The starting design is a nanobody, modelled against a mostly helical face of a metallopeptidase family protein from Verrucomicrobiota. Both chains are numbered sequentially, without an antibody numbering scheme.

Target: MRLPKYDWPKLERIAGTVVKACLDDLPDEIRDQAGKVTCLYRHYHPNAPHVDPEAMYMLGEYISYGEDSGSIDESGVIALYLGAIAWYCEDEDFVFEDEVQTTFLHELGHHFGWDEEEVEERGL

Starting nanobody: EVQLVESGGGQVETGGSLRLSCQASGSTFSILLMAWFRQRPGKEREFVATIFAANGETTYGSSVKGRFTISRDNAKSTVYLQMNSLKPEDTAVYYCYALSRSGQSWGQGTQVTVSS

Backbone model:
Amino acid sequence: MRLPKYDWPKLERIAGTVVKACLDDLPDEIRDQAGKVTCLYRHYHPNAPHVDPEAMYMLGEYISYGEDSGSIDESGVIALYLGAIAWYCEDEDFVFEDEVQTTFLHELGHHFGWDEEEVEERGL
Amino acid sequence: EVQLVESGGGQVETGGSLRLSCQASGSTFSILLMAWFRQRPGKEREFVATIFAANGETTYGSSVKGRFTISRDNAKSTVYLQMNSLKPEDTAVYYCYALSRSGQSWGQGTQVTVSS
Repeated sequence: MRLPKYDWPKLERIAGTVVKACLDDLPDEIRDQAGKVTCLYRHYHPNAPHVDPEAMYMLGEYISYGEDSGSIDESGVIALYLGAIAWYCEDEDFVFEDEVQTTFLHELGHHFGWDEEEVEERGL
Repeated sequence: EVQLVESGGGQVETGGSLRLSCQASGSTFSILLMAWFRQRPGKEREFVATIFAANGETTYGSSVKGRFTISRDNAKSTVYLQMNSLKPEDTAVYYCYALSRSGQSWGQGTQVTVSS
């Protein structure tokens, strides 16, 4: 299984601009409640495709650095998998910038204690 | 996308109570948090209260803590702000806010006037 290739510097520049605009547009108190997050721009999840072929479809990931996940002031890392996002957008005819924002905000939701399994079970 | 409509504003005497409502529509399951902000005459918009969608945790601005309560009715996609022990300095336009996976949204605002 081979991973699609893209113009990585271009995708990283676009994604960085989208994430910065998203964070800059938040009200100060909302940004403070989001805590300090670092955003990493990767091509694909490191397990893709050899360790886990399904990892090539992972659009993003939230990585917590603490056991106190109930603290919204904790630091965290959001990884965006730009190759997966680009491929998803091509397959679904979506706009890359919009999906970067959607994926980023989805992962930020995990910082707020969002349970992916519970939300999906409730619908949409 | 999420759209927000506030209601429940009006005029009330010092010491009185009001309940504001904010109804969300659109992609409401994508909402990460909802909040109330207010803008007092001649002042910048300021934070009032937040409720997180996932766990229902709430936070409050220092000037309203203990007097205001934010709550949510998920079945109606509605967030409320119960305002008790109102003071003239609470006079403001109150704005509903939502952060969702599609971005942020603001309501049009509802006027609250607290008379002496």

The binder's framework residues F37 and W106, with Y97 of CDR3, gather around the target's P27. From CDR1, L33 rests on the target's I30 and F112, and L32 reaches G109, F112 and W114. CDR2 hydrogen-bonds to the target's Q33, while CDR3 extends to D25 and H106. All structures and effects described here come from computer prediction, and none has been confirmed by experiment.

The first mutant carries S30H, L32F and Q104N. The binder's S30 has no steady contact, L32 lies against the target's G109, F112 and W114, and Q104 hydrogen-bonds to the backbone of D25. Together the swaps are predicted to improve binding, and this becomes the running best. F32 packs on the target's L105, G109 and W114, H30 grazes W114, and N104 keeps the backbone bond. Elsewhere, the binder's N74 meets L124 and its L99 meets F112. Glycine leaves room on a helix surface that a phenyl ring may fill well, though no swap is tested alone.

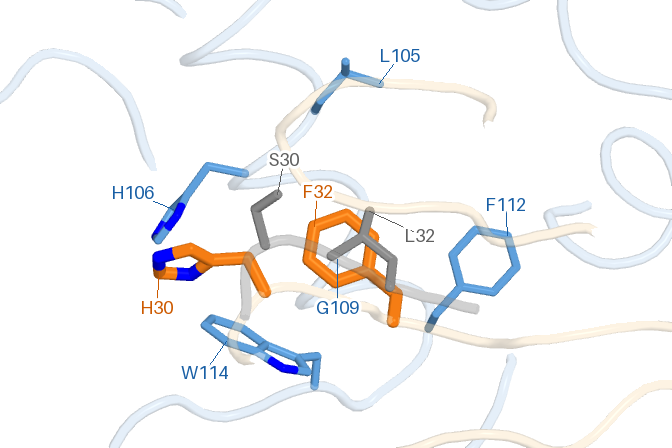
L32F and S30H near the target's L105, G109 and W114, with old side chains gray, new ones orange and target residues blue. Each close-up shows one of several predicted models, with close polar atoms joined by dashes; only those that persist from model to model count as bonds in the text.

The next mutant combines F32V, T50K and Y97K. F32 covers the target's L105, G109 and W114, T50 just brushes I30, and Y97 lies on P27 and I30. Binding is predicted to be greatly impaired, and no reliable pose emerges. Losing two aromatic rings while bringing lysines toward a nonpolar patch is a plausible cause.

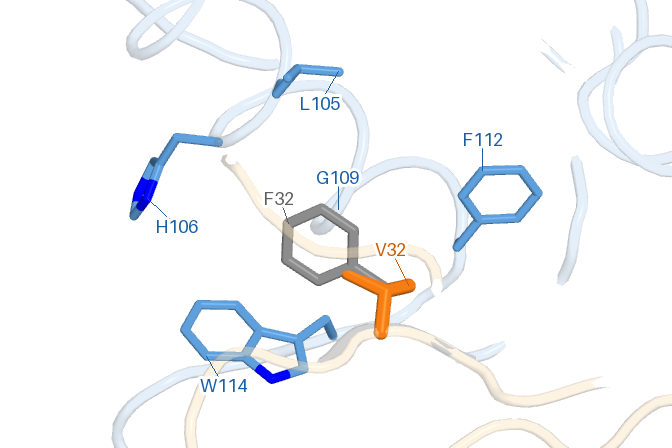
F32V, laid onto the earlier pose, with the target's L105, G109 and W114.

L33Y and Y97W come together in another mutant. L33 touches the target's I30 and F112, and Y97 shares I30 while also touching P27. The pair is predicted to impair binding severely, leaving the complex without a dependable arrangement. Both swaps add bulk around the same target isoleucine, so crowding may be responsible.

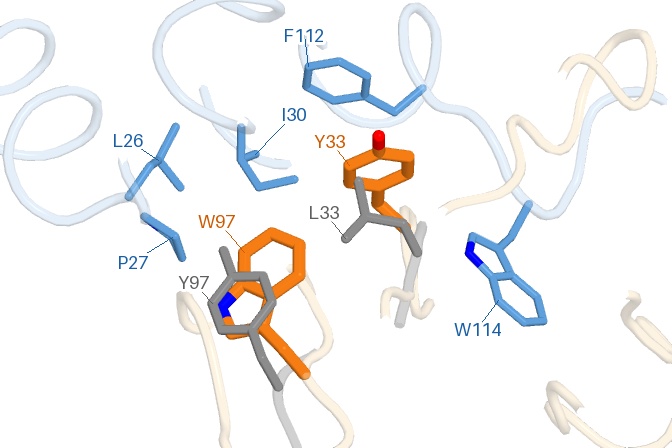
L33Y and Y97W beside the target's P27, I30 and F112.

A further mutant has I31H, L33H and Y97N. I31 skims the target's W114, while L33 and Y97 flank I30. A large impairment of binding is predicted, and the nanobody cannot be placed with confidence. Histidine and asparagine bring polar groups that probably find few partners among the target's P27, I30 and F112.

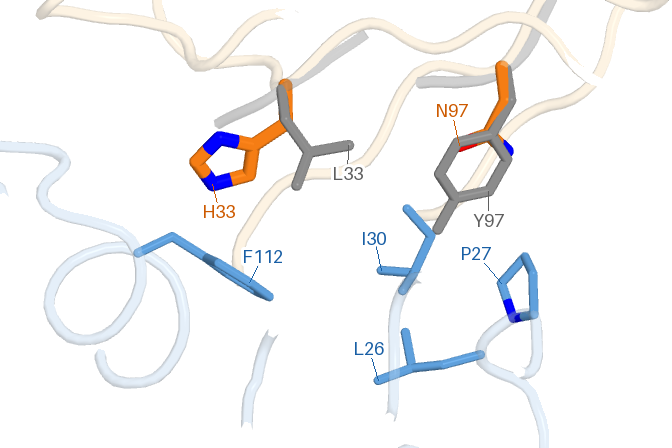
L33H and Y97N, laid onto the earlier pose, with the target's P27, I30 and F112.

L33D is then paired with A53G. L33 sits on the target's I30 and F112, and A53 makes a backbone hydrogen bond to R122. This mutant is predicted to impair binding sharply, and its pose is uncertain. Burying a carboxylate against hydrocarbon is costly, and glycine may also loosen CDR2.

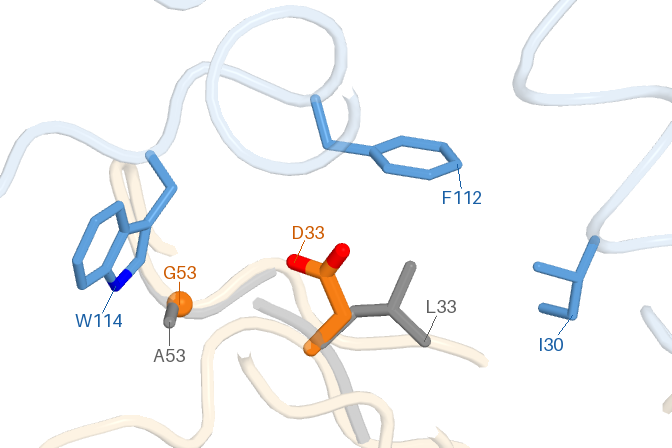
L33D and A53G, laid onto the earlier pose, near the target's I30, F112 and W114.

Another mutant joins L33Y to Y97M, replacing the leucine on the target's I30 and F112 and the tyrosine on P27 and I30. The prediction is for heavily impaired binding, with no trustworthy pose. L33Y has now fared badly beside both a larger and a slimmer residue at 97. That casts suspicion on tyrosine at 33, although Y97 is lost in both cases too.

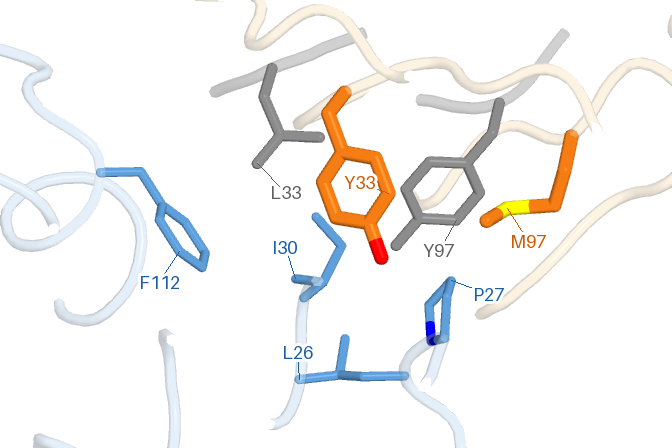
L33Y and Y97M with the target's P27, I30 and F112.

The swaps H30I, T50S and R101S follow. The binder's H30 and T50 lightly touch the target's W114 and I30, respectively, and R101 packs on H106. This set is predicted to impair binding. The new isoleucine packs on W114 and S50 hydrogen-bonds to Q33, but S101 leaves H106 and only grazes L105. The binder's F29 also loses E120 and L124, and L33 loses F112. Serine seems too short to stand in for arginine's stalk, and the new contacts apparently cannot offset the losses.

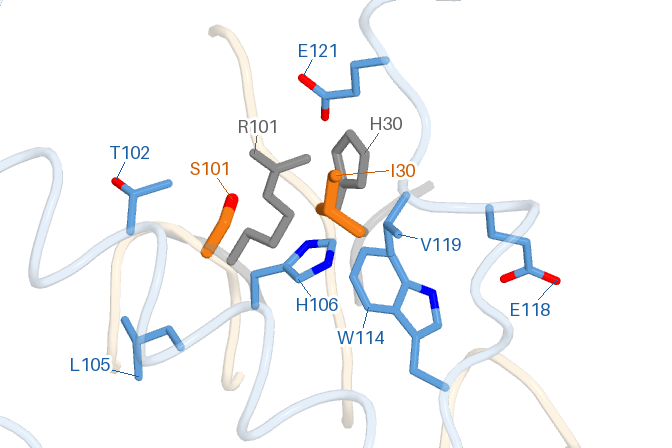
H30I and R101S near the target's L105, H106 and W114.

T28I and R101K make up the next mutant. T28 has no lasting contact, and R101 leans on the target's H106. Binding is predicted to improve, and both swaps enter the running best. K101 packs on H106 and W114, while I28 brushes L124. The binder's I31 takes over packing on L124 from F29. Lysine's flexible hydrocarbon stalk may settle against the target's rings more easily than arginine does, though I28 could share the credit.

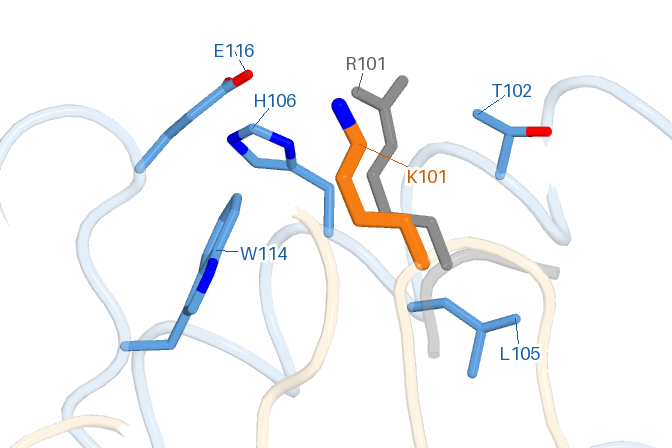
R101K among the target's H106, W114 and E116.

K101R and N104Q restore two starting residues. K101 lies on the target's H106 and W114, and N104 bonds to the backbone of D25. The reversal is predicted to impair binding. R101 keeps H106 and forms a salt bridge with E116 but gives up W114, while Q104 retains the backbone bond and adds one to the side chain of D25. Exposed polar contacts compete with water, so they may be worth less here than packing on tryptophan.

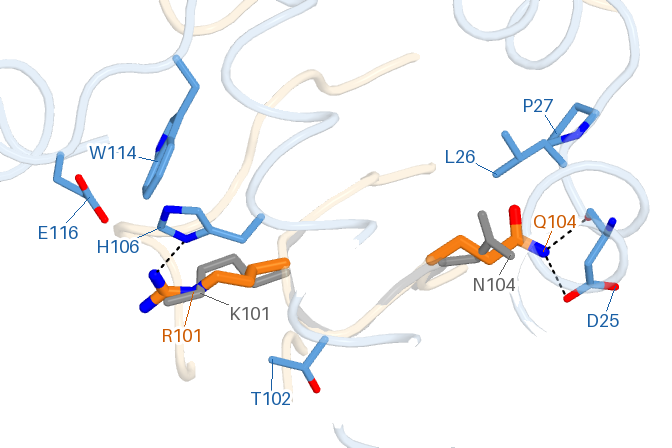
K101R and N104Q with the target's D25, H106, W114 and E116.

F29D arrives with A35I. F29 makes a backbone hydrogen bond to the target's W114 and packs on V119 and E120, while A35 barely reaches I30. Predicted binding is drastically impaired, and no convincing pose is found. Aspartate removes a ring and puts negative charge near the target's E120, and isoleucine may overfill the space at 35.

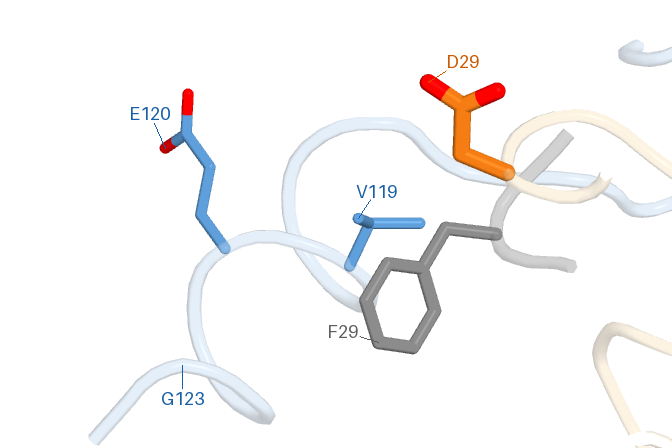
F29D facing the target's V119, E120 and G123.

The following mutant carries F32N and K101R. F32 now spans the target's L105, G109, F112 and W114, and K101 touches H106 and W114. These swaps are predicted to impair binding greatly. N32 bonds to the backbone of L105 and stays on G109, but leaves both aromatic rings, while R101 packs on T102 and H106. Backbone bonds from the binder's F29 to W114 and A54 to R122 disappear. The earlier mutant with K101R suffers less, which suggests that losing F32 is the heavier cost.

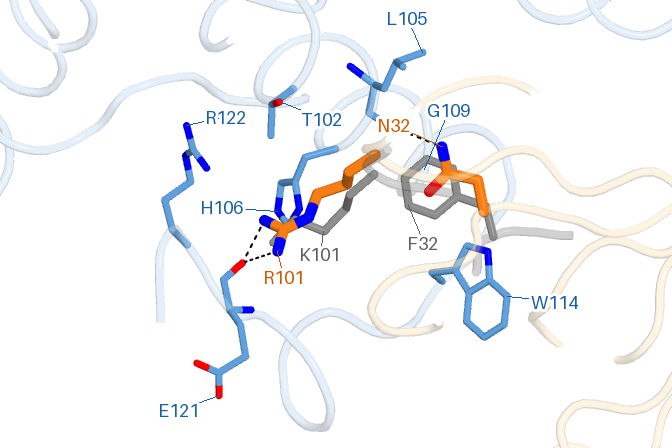
F32N and K101R near the target's L105, H106, G109 and W114.

T50L and N104R alter two polar contacts. In the running best, T50 hydrogen-bonds to the target's Q33, and N104 to the backbone of D25. A steep impairment of binding is predicted, with the nanobody's position unresolved. Leucine cannot replace threonine's hydroxyl, and arginine may be too long for the backbone bond, but their effects cannot be separated.

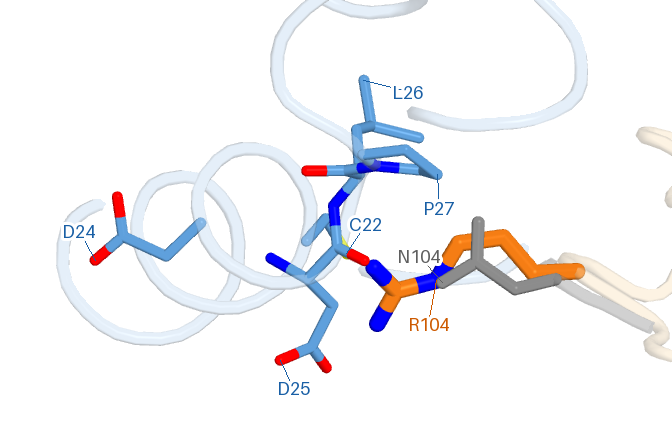
N104R, laid onto the earlier pose, beside the target's D25, L26 and P27.

A54S and K101L are tried next. A54 packs on the target's G113 and makes a backbone bond to R122, and K101 rests on H106 and W114. The mutant is predicted to improve binding and takes over as the running best. S54 preserves alanine's contacts and adds a hydrogen bond to the backbone of the target's F112. L101 keeps H106 and W114, so positive charge appears unnecessary there. The gain could come from the small hydroxyl, from nonpolar packing without a charge to accommodate, or from both.

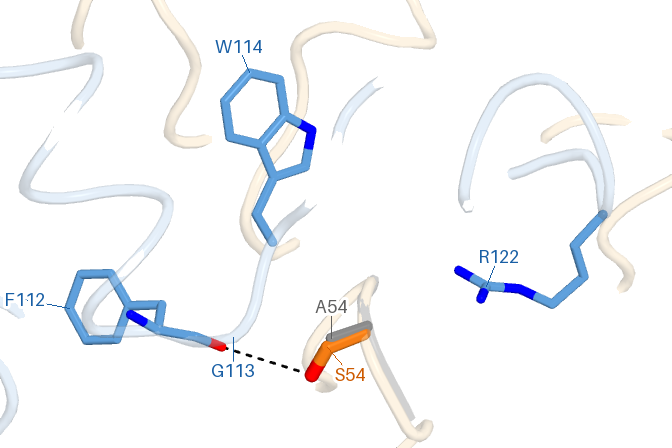
A54S with the target's F112, G113 and R122.

S54Y and Y97K form another mutant. S54 fits against the target's G113, bonding to F112 and R122, and Y97 covers P27 and I30. Binding is predicted to be badly impaired, and no credible pose results. Tyrosine is probably too large so close to the target's backbone, and lysine again brings charge to a nonpolar patch.

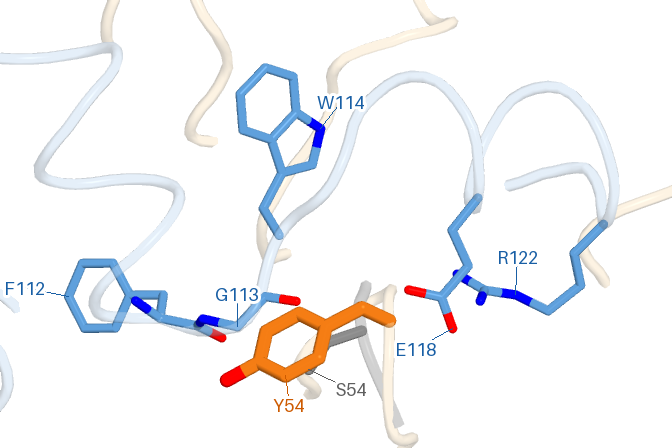
S54Y, laid onto the earlier pose, with the target's F112, G113 and R122.

F29M is combined with L33N. F29 bonds through its backbone to the target's W114 and packs on V119 and E120, while L33 contacts I30 and F112. The predicted impairment of binding is large. M29 holds the backbone bond but loses the packing, and N33 only skims I30. The binder's H30 loses a hydrogen bond to E116, its A53 loses one to R122, and its E57 bonds to the target's I72 backbone while nearing the like-charged D73. Weakening two nonpolar anchors seems to let the loops shift.

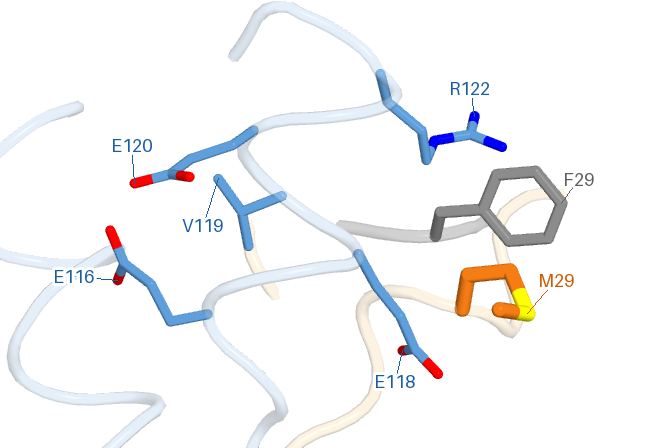
F29M near the target's E116, V119 and E120.

F29H comes with L99M. F29 lies on the target's V119 and E120, and L99 on L26 and F112. This combination is predicted to impair binding. Yet both new residues keep the old contacts, with H29 adding the target's G123 and M99 adding L108. The contacts do not explain the decline.

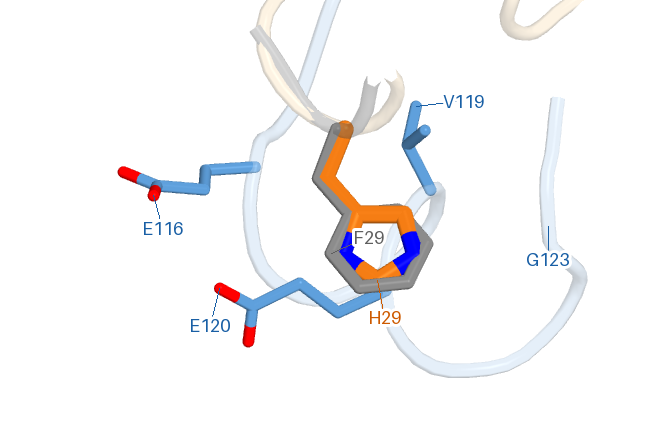
F29H beside the target's V119, E120 and G123.

F29L and G103P are also tried together. F29 packs on the target's V119 and E120, and G103 scarcely touches L105. Impaired binding is the prediction. L29 preserves the contacts of phenylalanine, and P103 packs on the target's Q101 and L105. Some packing on W114 is gained, but the binder's H30 loses its bond to E116, S54 its bond to R122, and N74 its contact with G123. A smaller anchor or a stiffer CDR3 may displace these outer contacts.

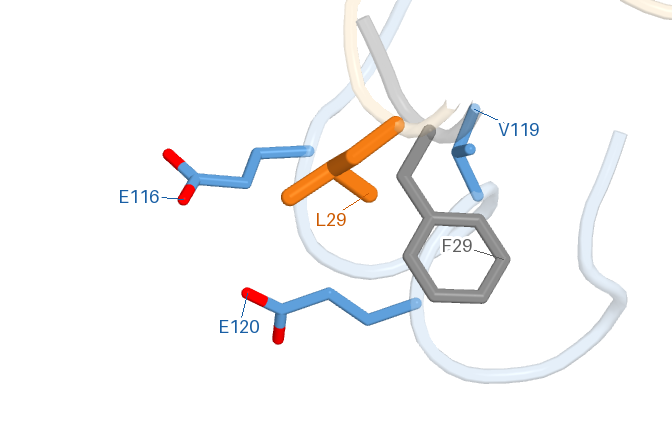
F29L with the target's E116, V119 and E120.

The best design overall is the mutant that introduces A54S and K101L. It differs from the start by T28I, S30H, L32F, A54S, R101L and Q104N, has a confidently modelled interface, and is predicted to bind far better.

Final nanobody: EVQLVESGGGQVETGGSLRLSCQASGSIFHIFLMAWFRQRPGKEREFVATIFASNGETTYGSSVKGRFTISRDNAKSTVYLQMNSLKPEDTAVYYCYALSLSGNSWGQGTQVTVSS

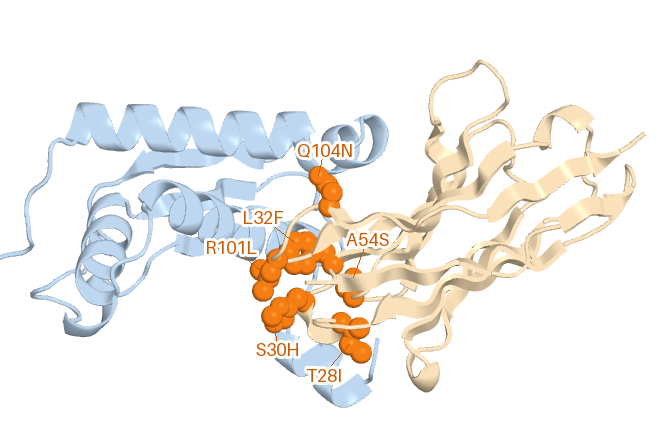
The final complex, with the target pale blue, the binder pale orange and side chains that differ from the start as orange spheres.

For this target, the predictions favor closely fitted nonpolar side chains on two adjoining patches. The target's L26, P27, I30 and F112 are covered by the binder's L33, F37, Y97, L99 and W106. Every mutant that changes 33 or 97 fares far worse, whether the replacement is bulkier, polar or charged, though always alongside other swaps. The patch around the target's L105, H106, G109 and W114 favors an aromatic ring at binder position 32 and an ample hydrocarbon side chain, such as leucine, at 101.

Around these patches, the predictions favor keeping phenylalanine at binder position 29, against the target's V119 and E120. Short polar side chains suit the places where the target offers backbone, with the binder's S54 at F112 and N104 at D25, while T59 holds the target's Q33. They argue against bulk at 54, charge on the nonpolar patches, and giving up aromatic packing for an extra hydrogen bond or salt bridge.